# Antibody Fv variants against a Streptosporangiales carrier domain-containing protein

Target, a carrier domain-containing protein from Streptosporangiales: MTAVPDPGPHADLRRWLIERVAVYLRRPPAEIDPTVKLRAYGLDSIHALSLCVDVEEAVGLLVEPTLAWDHPTIDDIAAHLADLLSGDRTGQGPADTD

Starting Fv, numbered sequentially along each chain: VH: QVQLQESGPGLVKPSETLSLTCTVSGFDMLDYGLHWVRQAPGKGLEWLGVILGDGLPAYNTPFTSRLTISVDTSKNQFSLKLSSVTAADTAVYYCARTNPAAFDHWGQGTLVTVSS VL: EIVLTQSPDFQSVTPKEKVTITCRASQSVSSSLHWYQQKPDQSPKLLIKHASTLESGIPSRFSGSGSGTDFTLTINSLEAEDAATYYCQQSLRLPKTFGQGTKLEIK

Predicted starting complex, target first:
């Protein structure tokens, strides 16, 4: 278990998302604040489609093009993706209680 | 103060086009998905579609050939056009937004009756 | 399309009782499930978001629980004003879908 300076329990997802969004927006990752609405950086539906593809390829999760409007910040998206990944493990049937 | 308000004709003839407008205030419509949801009398809620602030729409499958959702940011409005209507399209039509992901604000709804 | 099935369809309830409404999804929606209250001739009103988070301004007698496919809305100590139809809704996949509704009536 790796302690991270309270970016929350999703530090790896947050970092990956910052790097992806930085590529789409053609900005250095250091300029991307994970608490700021992505629309404020000018993220559009074309960028959102690219993100959907990258999430499926890298994380194995299908996400909808509405992702960045339903979850407007990188922190919101990271929390959502973590919820999907956690649900795959904890959504097991009653025989798999630990 | 976040507000959405539907407007448009309450009566539409069969085979014609149902046209509604949602006027929004209190938020930047570019930041949110903007949705249409309807409810036939005595029935449940049916999602019709969404438009993203940059103009990308997505429609519920039964409506893909008849439904157009569009946005006019200069007027703070988004709209619905549903062509070739029948009595089955009689419903209360709501506009709504998501934040985050849940429909946190709804218009008051407008009844559209399809009748000759 | 993810189908949401609510139970019961209808319930006649006495004030002050605890009321439980369930919502079952045809496939996992993780925590992307929300609850709405709709009174006659009114718009739906968001009660619970993300399975368990109470929306601002909603009385604390409302609570939500669940994850994955099985979700519950609970009203602890029902008030007369809680007579309404309740809907669950999933936001994980397009099309967005609603449960068929649960109507609560007093007595």
């Amino acid at each position: 278990m790796t302690a991270v300076p309270d970016p929350g329990p999703h530090a790896d997802l947050r970092r990956w998302l910052i790097e992806r969004v930085a590529v789409y927006l053609r900005r250095p990752p250091a300029e991307i604040d994970p608490t700021v609405k992505l629309r404020a950086y000018g993220l559009d539906s074309i960028h959102a489609l690219s993100l959907c593809v990258d999430v499926e390829e890298a994380v194995g999760l299908l996400v909808e093009p509405t992702l960045a409007w339903d979850h407007p910040t990188i922190d919101d998206i990271a929390a959502h993706l973590a919820d999907l990944l956690s649900g795959d493990r904890t959504g097991q049937g009653p025989a798999d209680t630990d | 103060q976040v507000q959405l308000q539907e407007s448009g004709p309450g009566l539409v003839k069969p085979s014609e086009t149902l046209s509604l407008t949602c006027t929004v205030s209190g938020f930047d419509m570019l930041d949110y998905g903007l949705h249409w949801v309807r409810q036939a009398p005595g029935k449940g809620l049916e999602w019709l579609g969404v438009i993203l602030g940059d103009g990308l729409p997505a429609y519920n499958t039964p409506f893909t050939s008849r439904l157009t959702i569009s946005v006019d940011t200069s007027k703070n409005q988004f709209s619905l056009k549903l062509s070739s209507v029948t009595a089955a399209d009689t419903a209360v039509y709501y506009c709504a937004r998501t934040n985050p992901a849940a429909f946190d604000h709804w218009g008051q709804g407008t009844l559209v009756t399809v009748s000759s | 399309e993810i189908v949401l099935t609510q139970s019961p369809d209808f319930q006649s309830v006495t004030p002050k009782e605890k009321v439980t409404i369930t919502c079952r999804a045809s496939q996992s929606v993780s925590s992307s499930l929300h609850w709405y209250q709709q009174k006659p001739d009114q718009s739906p009103k968001l009660l619970i978001k993300h399975a368990s988070t109470l929306e601002s301004g909603i009385p604390s007698r409302f609570s939500g629980s669940g994850s994955g496919t099985d979700f519950t809305l609970t009203i602890n100590s029902l008030e007369a004003e809680d007579a309404a139809t309740y809907y669950c809704q999933q936001s994980l996949r397009l099309p967005k879908t609603f449960g068929q509704g649960t109507k609560l009536e007093i007595k």

Every structure and binding effect described here was predicted by computation, not measured.

## Candidate 1: VH D31W + VL L94N

VH D31W + VL L94N gave a far lower predicted affinity than the starting design. VH D31, in CDR-H1, had formed a salt bridge with target K37, while VL L94, in CDR-L3, had rested against target E64 and hydrogen-bonded to it through the backbone. The variant could not be placed reliably on the target. Losing either the charge or the leucine's packing could have been responsible.

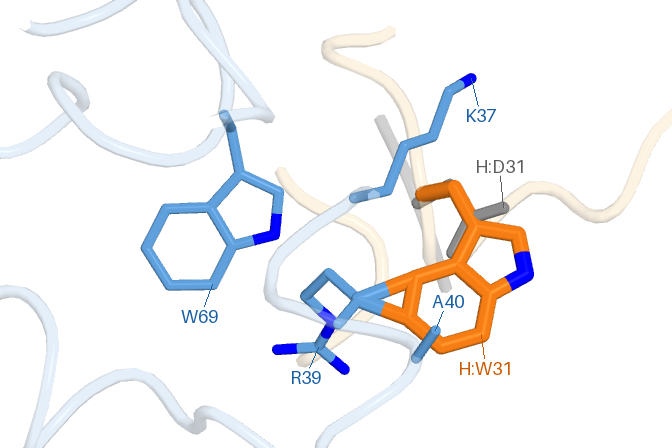
VH D31W near target K37, R39, A40 and W69, with the old side chain gray, the new one orange and target residues blue. Each close-up shows one of several predicted models, with close polar atoms joined by dashes; the text counts only contacts that most of the models share.

## Candidate 2: VL L92G

VL L92G was predicted to be very harmful. This CDR-L3 leucine had made a hydrophobic contact with target L84, and no dependable complex emerged without it. Glycine offers no side chain to bury and also loosens the backbone, so both packing and loop shape may have suffered.

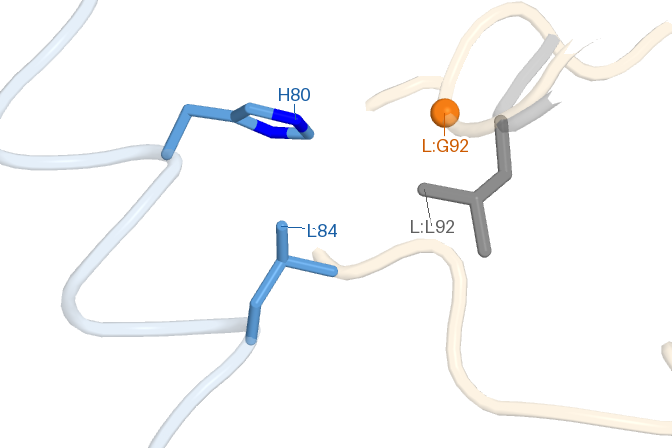
VL L92G beside target H80 and L84.

## Candidate 3: VH L30T

With VH L30T, predicted affinity was much lower. VH L30, in CDR-H1, had used its backbone to hydrogen-bond with target R39 and W69. Threonine has the same backbone groups, yet the variant's binding mode was uncertain. The leucine side chain may therefore have helped hold the loop in position, a job for which a smaller, polar residue is less suited.

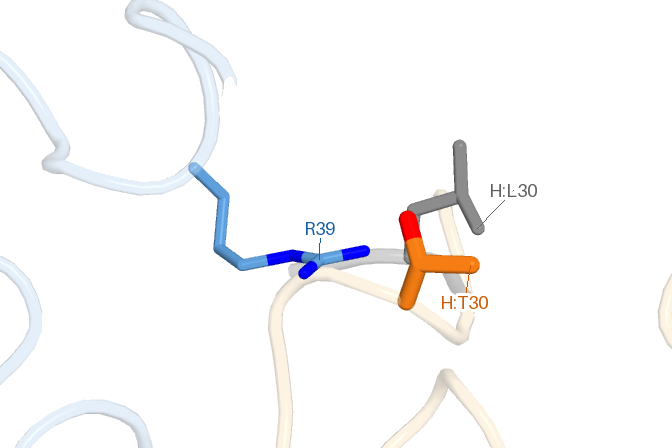
VH L30T next to target R39.

## Candidate 4: VH L30D + VH G53E

VH L30D + VH G53E lowered predicted affinity sharply. Beforehand, the VH L30 backbone had bonded to target R39 and W69, and VH G53 in CDR-H2 had just grazed that tryptophan. Acids might seem attractive near an arginine, but no trustworthy pose resulted. Removing a hydrophobic side chain and crowding a glycine site are both plausible causes.

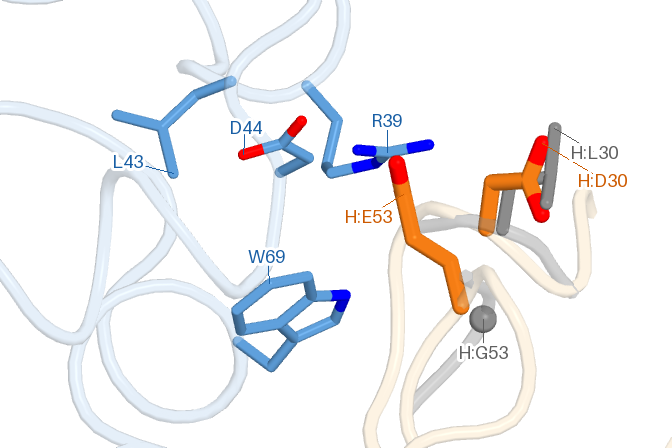
VH L30D + VH G53E laid onto the earlier design's pose, with target R39, L43, D44 and W69.

## Candidate 5: VH P100G

VH P100G was predicted to be helpful, and this candidate became the running best. The CDR-H3 proline had only brushed target D70 and P72, whereas glycine made a main-chain hydrogen bond with the backbone of target D70. Proline lacks an amide hydrogen and restricts the chain, so glycine probably supplied either the donor or the freedom needed for that bond. The gain came even though VL S30 lost its packing against target L84.

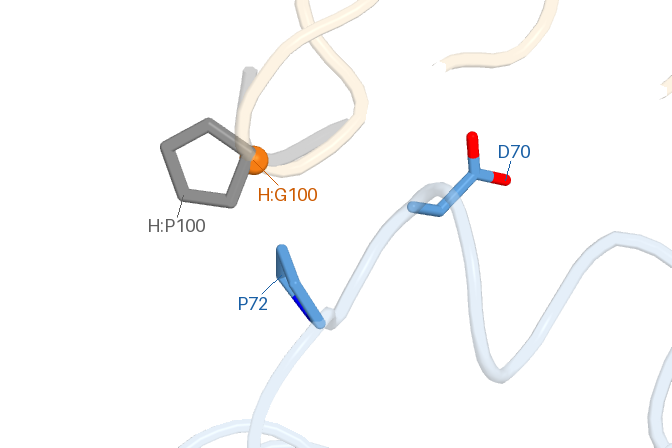
VH P100G with target D70 and P72.

## Candidate 6: VH D54M + VL S30A

Predicted affinity was far lower for VH D54M + VL S30A than for the new running best. VH D54, in CDR-H2, had hydrogen-bonded to both the side chain and backbone of target S45, and methionine found no lasting partner. In CDR-L1, VL A30 settled against target D83, which the serine had touched only lightly, and VL L94 gained contact with target T66. The added packing apparently did not offset the costs, though neither mutation was tested alone.

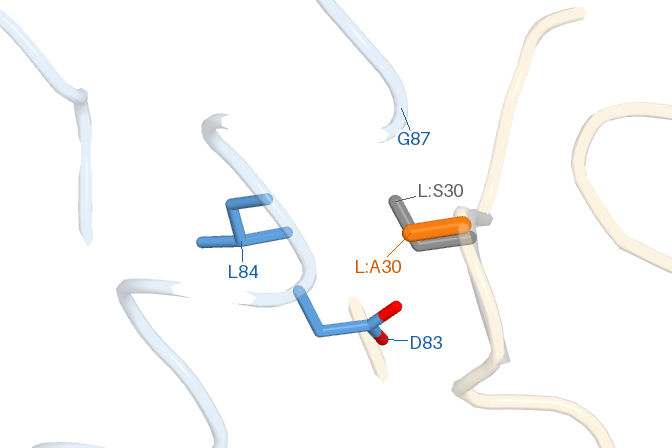
VL S30A near target D83, L84 and G87.

## Candidate 7: VH A58Y + VL K96R

VH A58Y + VL K96R gave a higher predicted affinity, and both mutations were carried forward. VH A58 in CDR-H2 had made no persistent contact, but tyrosine reached target P65, and aromatic rings generally pack well on proline. In CDR-L3, VL R96 kept the lysine's salt bridge to target D70 and added a hydrogen bond to target T66, as the multiple donors of a guanidinium group allow. VL L94 also gained packing against target P65. Either mutation, or both, could account for the improvement.

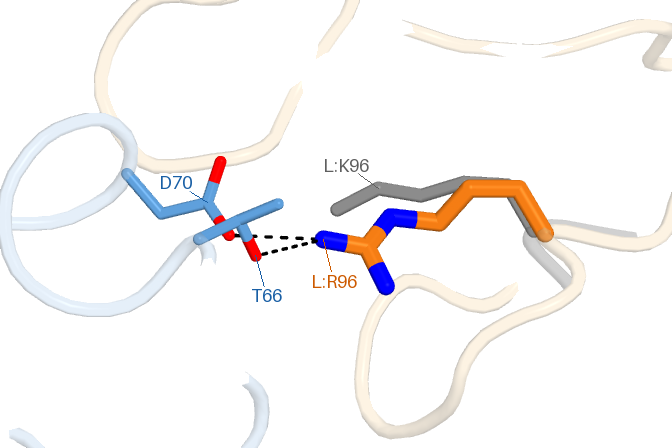
VL K96R with target T66 and D70.

## Candidate 8: VH L30I

VH L30I was predicted to be harmless, leaving affinity about level, and the running best kept its leucine. Isoleucine preserved the backbone hydrogen bonds to target R39 and W69 and added some packing against the arginine. Since isoleucine and threonine both branch at the beta carbon, the earlier threonine penalty more likely reflected polarity or reduced bulk than branching.

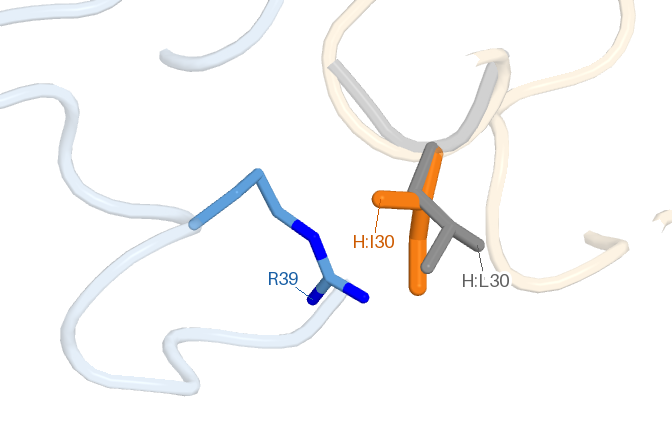
VH L30I beside target R39.

## Candidate 9: VH L52F + VL S30E

The pair VH L52F + VL S30E was predicted to be strongly harmful. In CDR-H2, phenylalanine lay against target T66 and W69, as leucine had, while VH L30 exchanged its backbone hydrogen bond to target R39 for packing. VL E30 pressed against target L84 and G87, where the serine had only skimmed target D83 and L84. The larger ring may have displaced neighbouring loops, or the new acid may have been repelled by target D83.

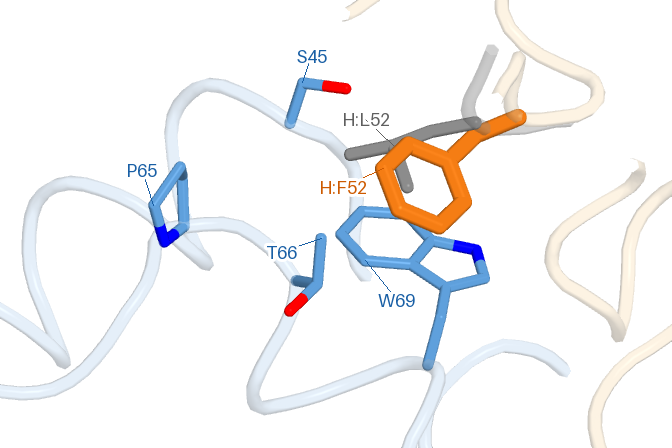
VH L52F among target S45, P65, T66 and W69.

## Candidate 10: VH D31Y + VL L92D

VH D31Y + VL L92D left predicted affinity far lower. The tyrosine spread over target K37, R39 and A40 but gave up the salt bridge to the lysine. Aspartate at VL 92 scarcely reached target L84, the leucine's packing partner, and brought a negative charge near target E64. Its neighbour VL R93 also lost both packing and a hydrogen bond with target L62. Electrostatics plausibly worsened at both sites.

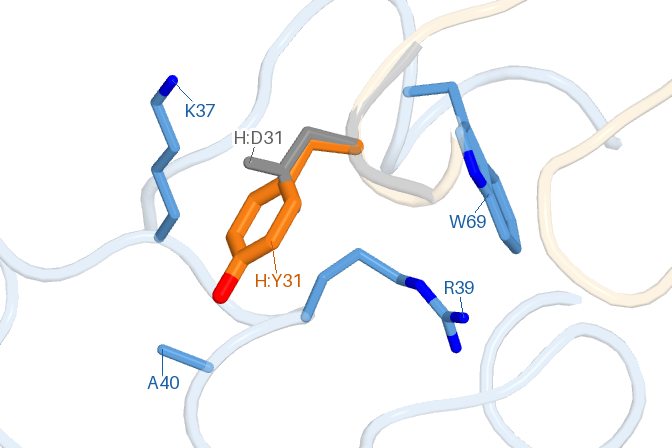
VH D31Y with target K37, R39, A40 and W69.

## Candidate 11: VH D54Q + VL L92R

Predicted affinity was higher with VH D54Q + VL L92R, which became the running best. VL R92 retained the packing against target L84 and added a hydrogen bond to the backbone of target L62, a combination suited to arginine's aliphatic stem and polar tip. VH Q54 gave up the aspartate's bonds to target S45 and made no stable replacement, so their loss alone probably did not explain candidate 6.

The CDR-H1 contacts also shifted. VH D28 and VH D31 gained salt bridges to target R39, and VH L30 packed against that arginine instead of hydrogen-bonding to it. VH Y32 lost its hydrogen bond to target K37, and VH L56 in CDR-H2 lost its contact with target S45. The benefit could not be assigned to one mutation.

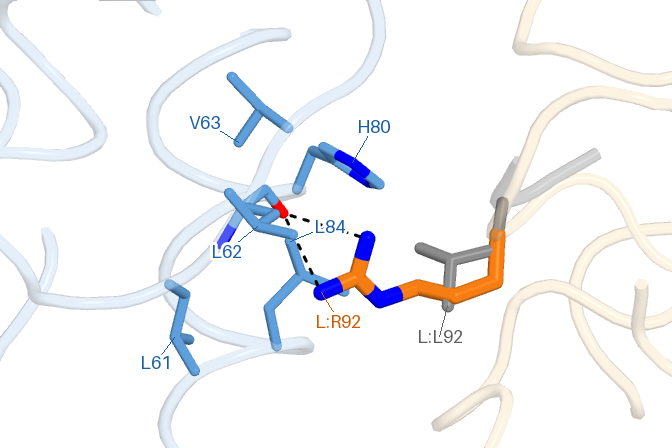
VL L92R near target L61, L62, V63, H80 and L84.

## Candidate 12: VH G53A + VH Y58Q

Together, VH G53A + VH Y58Q were predicted to be very harmful. Alanine lost the glycine's faint contact with target W69. Glutamine still lay against target P65, but VL L94 no longer did, and VH L56 came away from target L49. The tyrosine ring may have supported this wider hydrophobic patch, although the added methyl group at VH 53 could equally have disturbed CDR-H2.

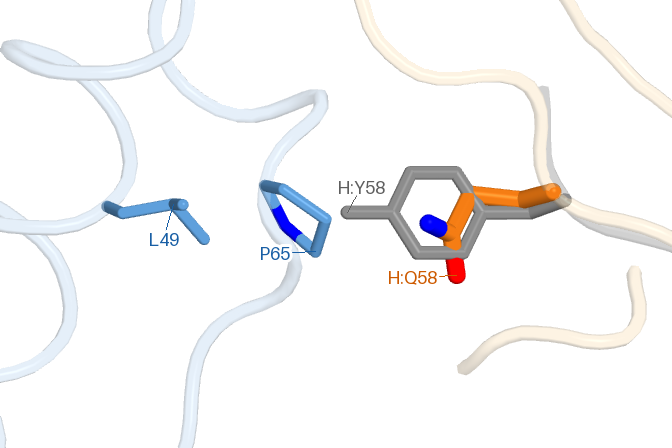
VH Y58Q with target L49 and P65.

## Candidate 13: VH D31Y

On its own, VH D31Y produced a much lower predicted affinity. The aspartate had formed salt bridges with target K37 and R39, whereas tyrosine merely rested against them. VH D28 also lost its bridge to target R39, and VL S30 its packing against target D83, although VH Y32 regained its hydrogen bond to target K37. This basic patch appeared to need a countercharge more than aromatic cover.

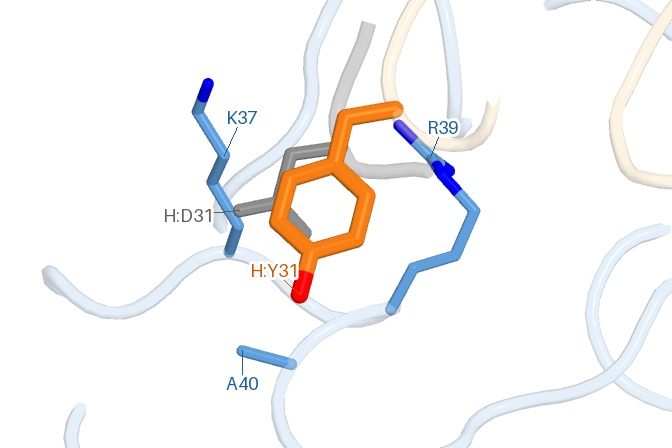
VH D31Y beside target K37, R39 and A40.

## Candidate 14: VH Y32F + VH A101V

VH Y32F + VH A101V lowered predicted affinity greatly. The CDR-H1 tyrosine had been in marginal contact with target K37 and W69, and phenylalanine grazed only the latter. In CDR-H3, valine sat against target D70 just as alanine had. These small differences in contact did not explain so large a penalty.

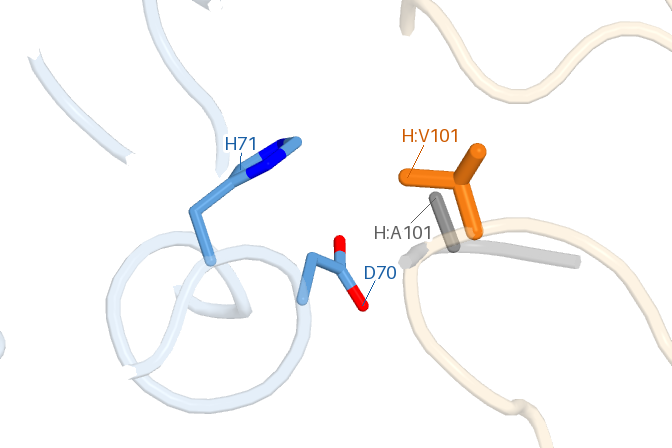
VH A101V next to target D70 and H71.

## Candidate 15: VH D31K

The charge reversal VH D31K was predicted to be severely harmful. It removed the acid that had paired with target K37 and R39, and the complex could no longer be modelled with confidence. Repulsion is a likely contributor, and the result agreed with every other replacement of this aspartate.

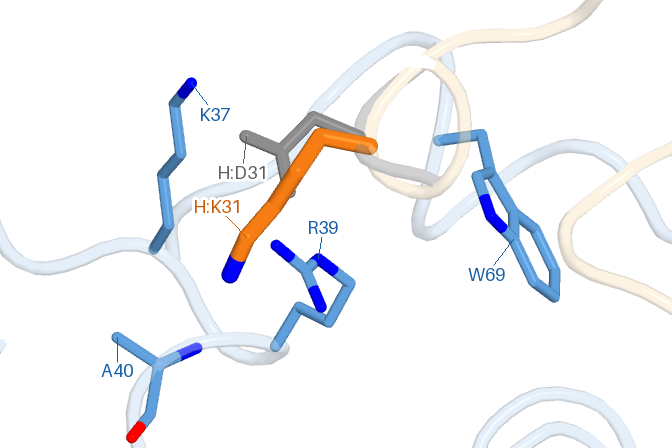
VH D31K laid onto the earlier design's pose, with target K37, R39, A40 and W69.

## Candidate 16: VH D28W

For VH D28W, predicted affinity was lower. Tryptophan packed against target R39 in place of the aspartate's salt bridge, again suggesting that this patch preferred an acid to a ring. The penalty was milder than those at VH 31, perhaps because VH D28 had paired only with the arginine.

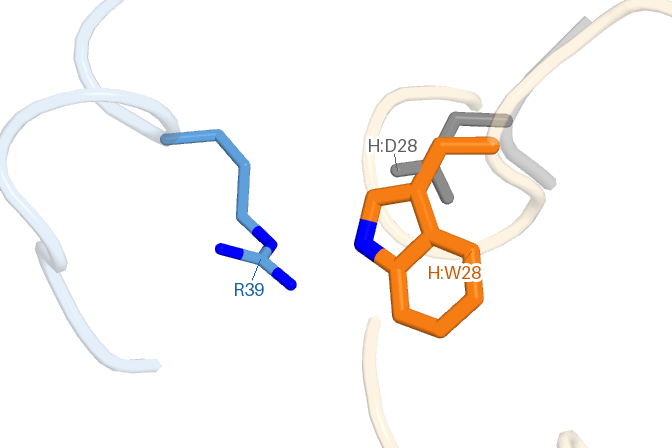
VH D28W beside target R39.

## Candidate 17: VH T98I + VH A101G

VH T98I + VH A101G was predicted to be highly harmful. At VH 98 in CDR-H3, threonine and isoleucine alike made only glancing contact with target D70, while glycine at VH 101 lost most of the alanine's packing against that residue. The missing methyl group, a looser loop or a nonpolar side chain beside the target's acid could each have contributed.

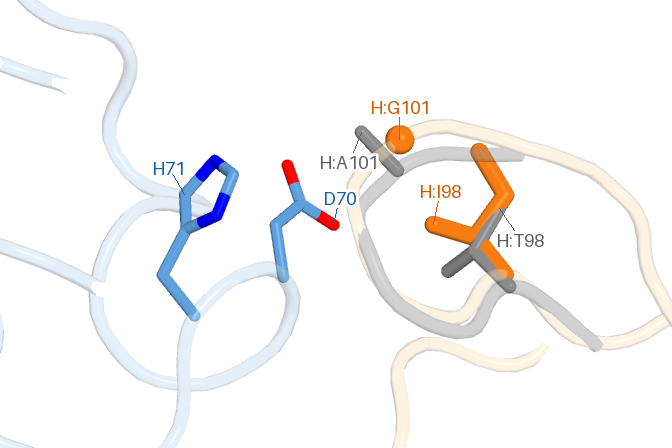
VH T98I + VH A101G with target D70 and H71.

## Candidate 18: VH G53F

VH G53F gave a far lower predicted affinity. Where glycine had hardly touched target W69, phenylalanine packed against target R39, D44, S45 and W69 and made a backbone hydrogen bond to the serine. However, VH L30 lost its backbone hydrogen bond to target W69. The ring may have acted as a wedge, gaining contacts of its own while unseating CDR-H1.

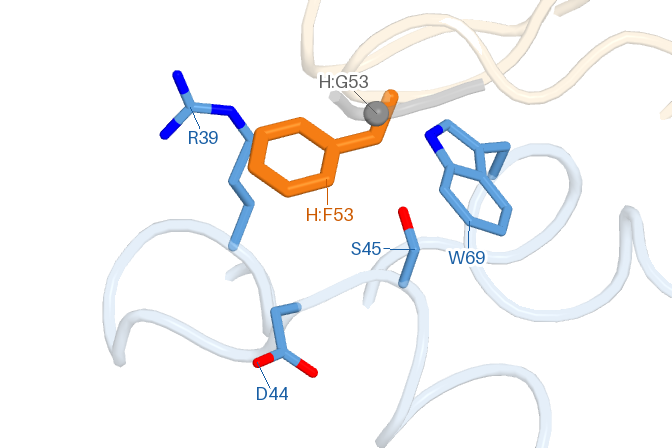
VH G53F among target R39, D44, S45 and W69.

## The overall best and what the predictions favored

Candidate 11 was the overall best, with a far higher predicted affinity than the start and a confidently modelled interface. It carried VH D54Q + VH A58Y + VH P100G + VL L92R + VL K96R.

Its sequence: VH: QVQLQESGPGLVKPSETLSLTCTVSGFDMLDYGLHWVRQAPGKGLEWLGVILGQGLPYYNTPFTSRLTISVDTSKNQFSLKLSSVTAADTAVYYCARTNGAAFDHWGQGTLVTVSS VL: EIVLTQSPDFQSVTPKEKVTITCRASQSVSSSLHWYQQKPDQSPKLLIKHASTLESGIPSRFSGSGSGTDFTLTINSLEAEDAATYYCQQSRRLPRTFGQGTKLEIK

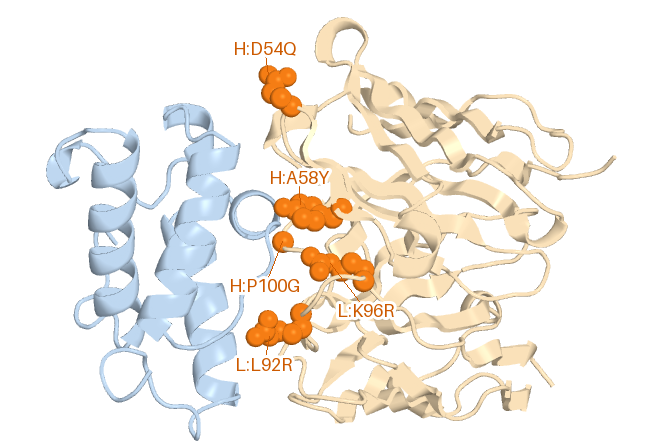
The final complex, with the target pale blue, the binder pale orange and side chains that differ from the start as orange spheres.

The predictions favored acids at VH 28 and especially VH 31, facing target R39 and K37, with leucine or isoleucine at VH 30, whose backbone bonded to target W69. Around target D70, they favored glycine at VH 100, and the best design combined it with alanine at VH 101 and an arginine at VL 96 that also reached target T66.

Hydrophobic packing came from VH L52, VH L56, VH Y58 and VL L94, across target L49, P65, T66 and W69. VL 92 appeared to need a side chain long enough to reach target L84, with arginine also bonding to the target backbone, while serines at VL 30 and 31 met target D83. Several of these preferences rested on paired mutations or on contacts alone and were correspondingly less certain.

The clearest things to avoid were aromatic or basic replacements for the CDR-H1 acids, a small polar residue at VH 30, glycine at VL 92 and bulk at VH 53. Extra packing was not predicted to repay the loss of the salt bridges to target K37 and R39.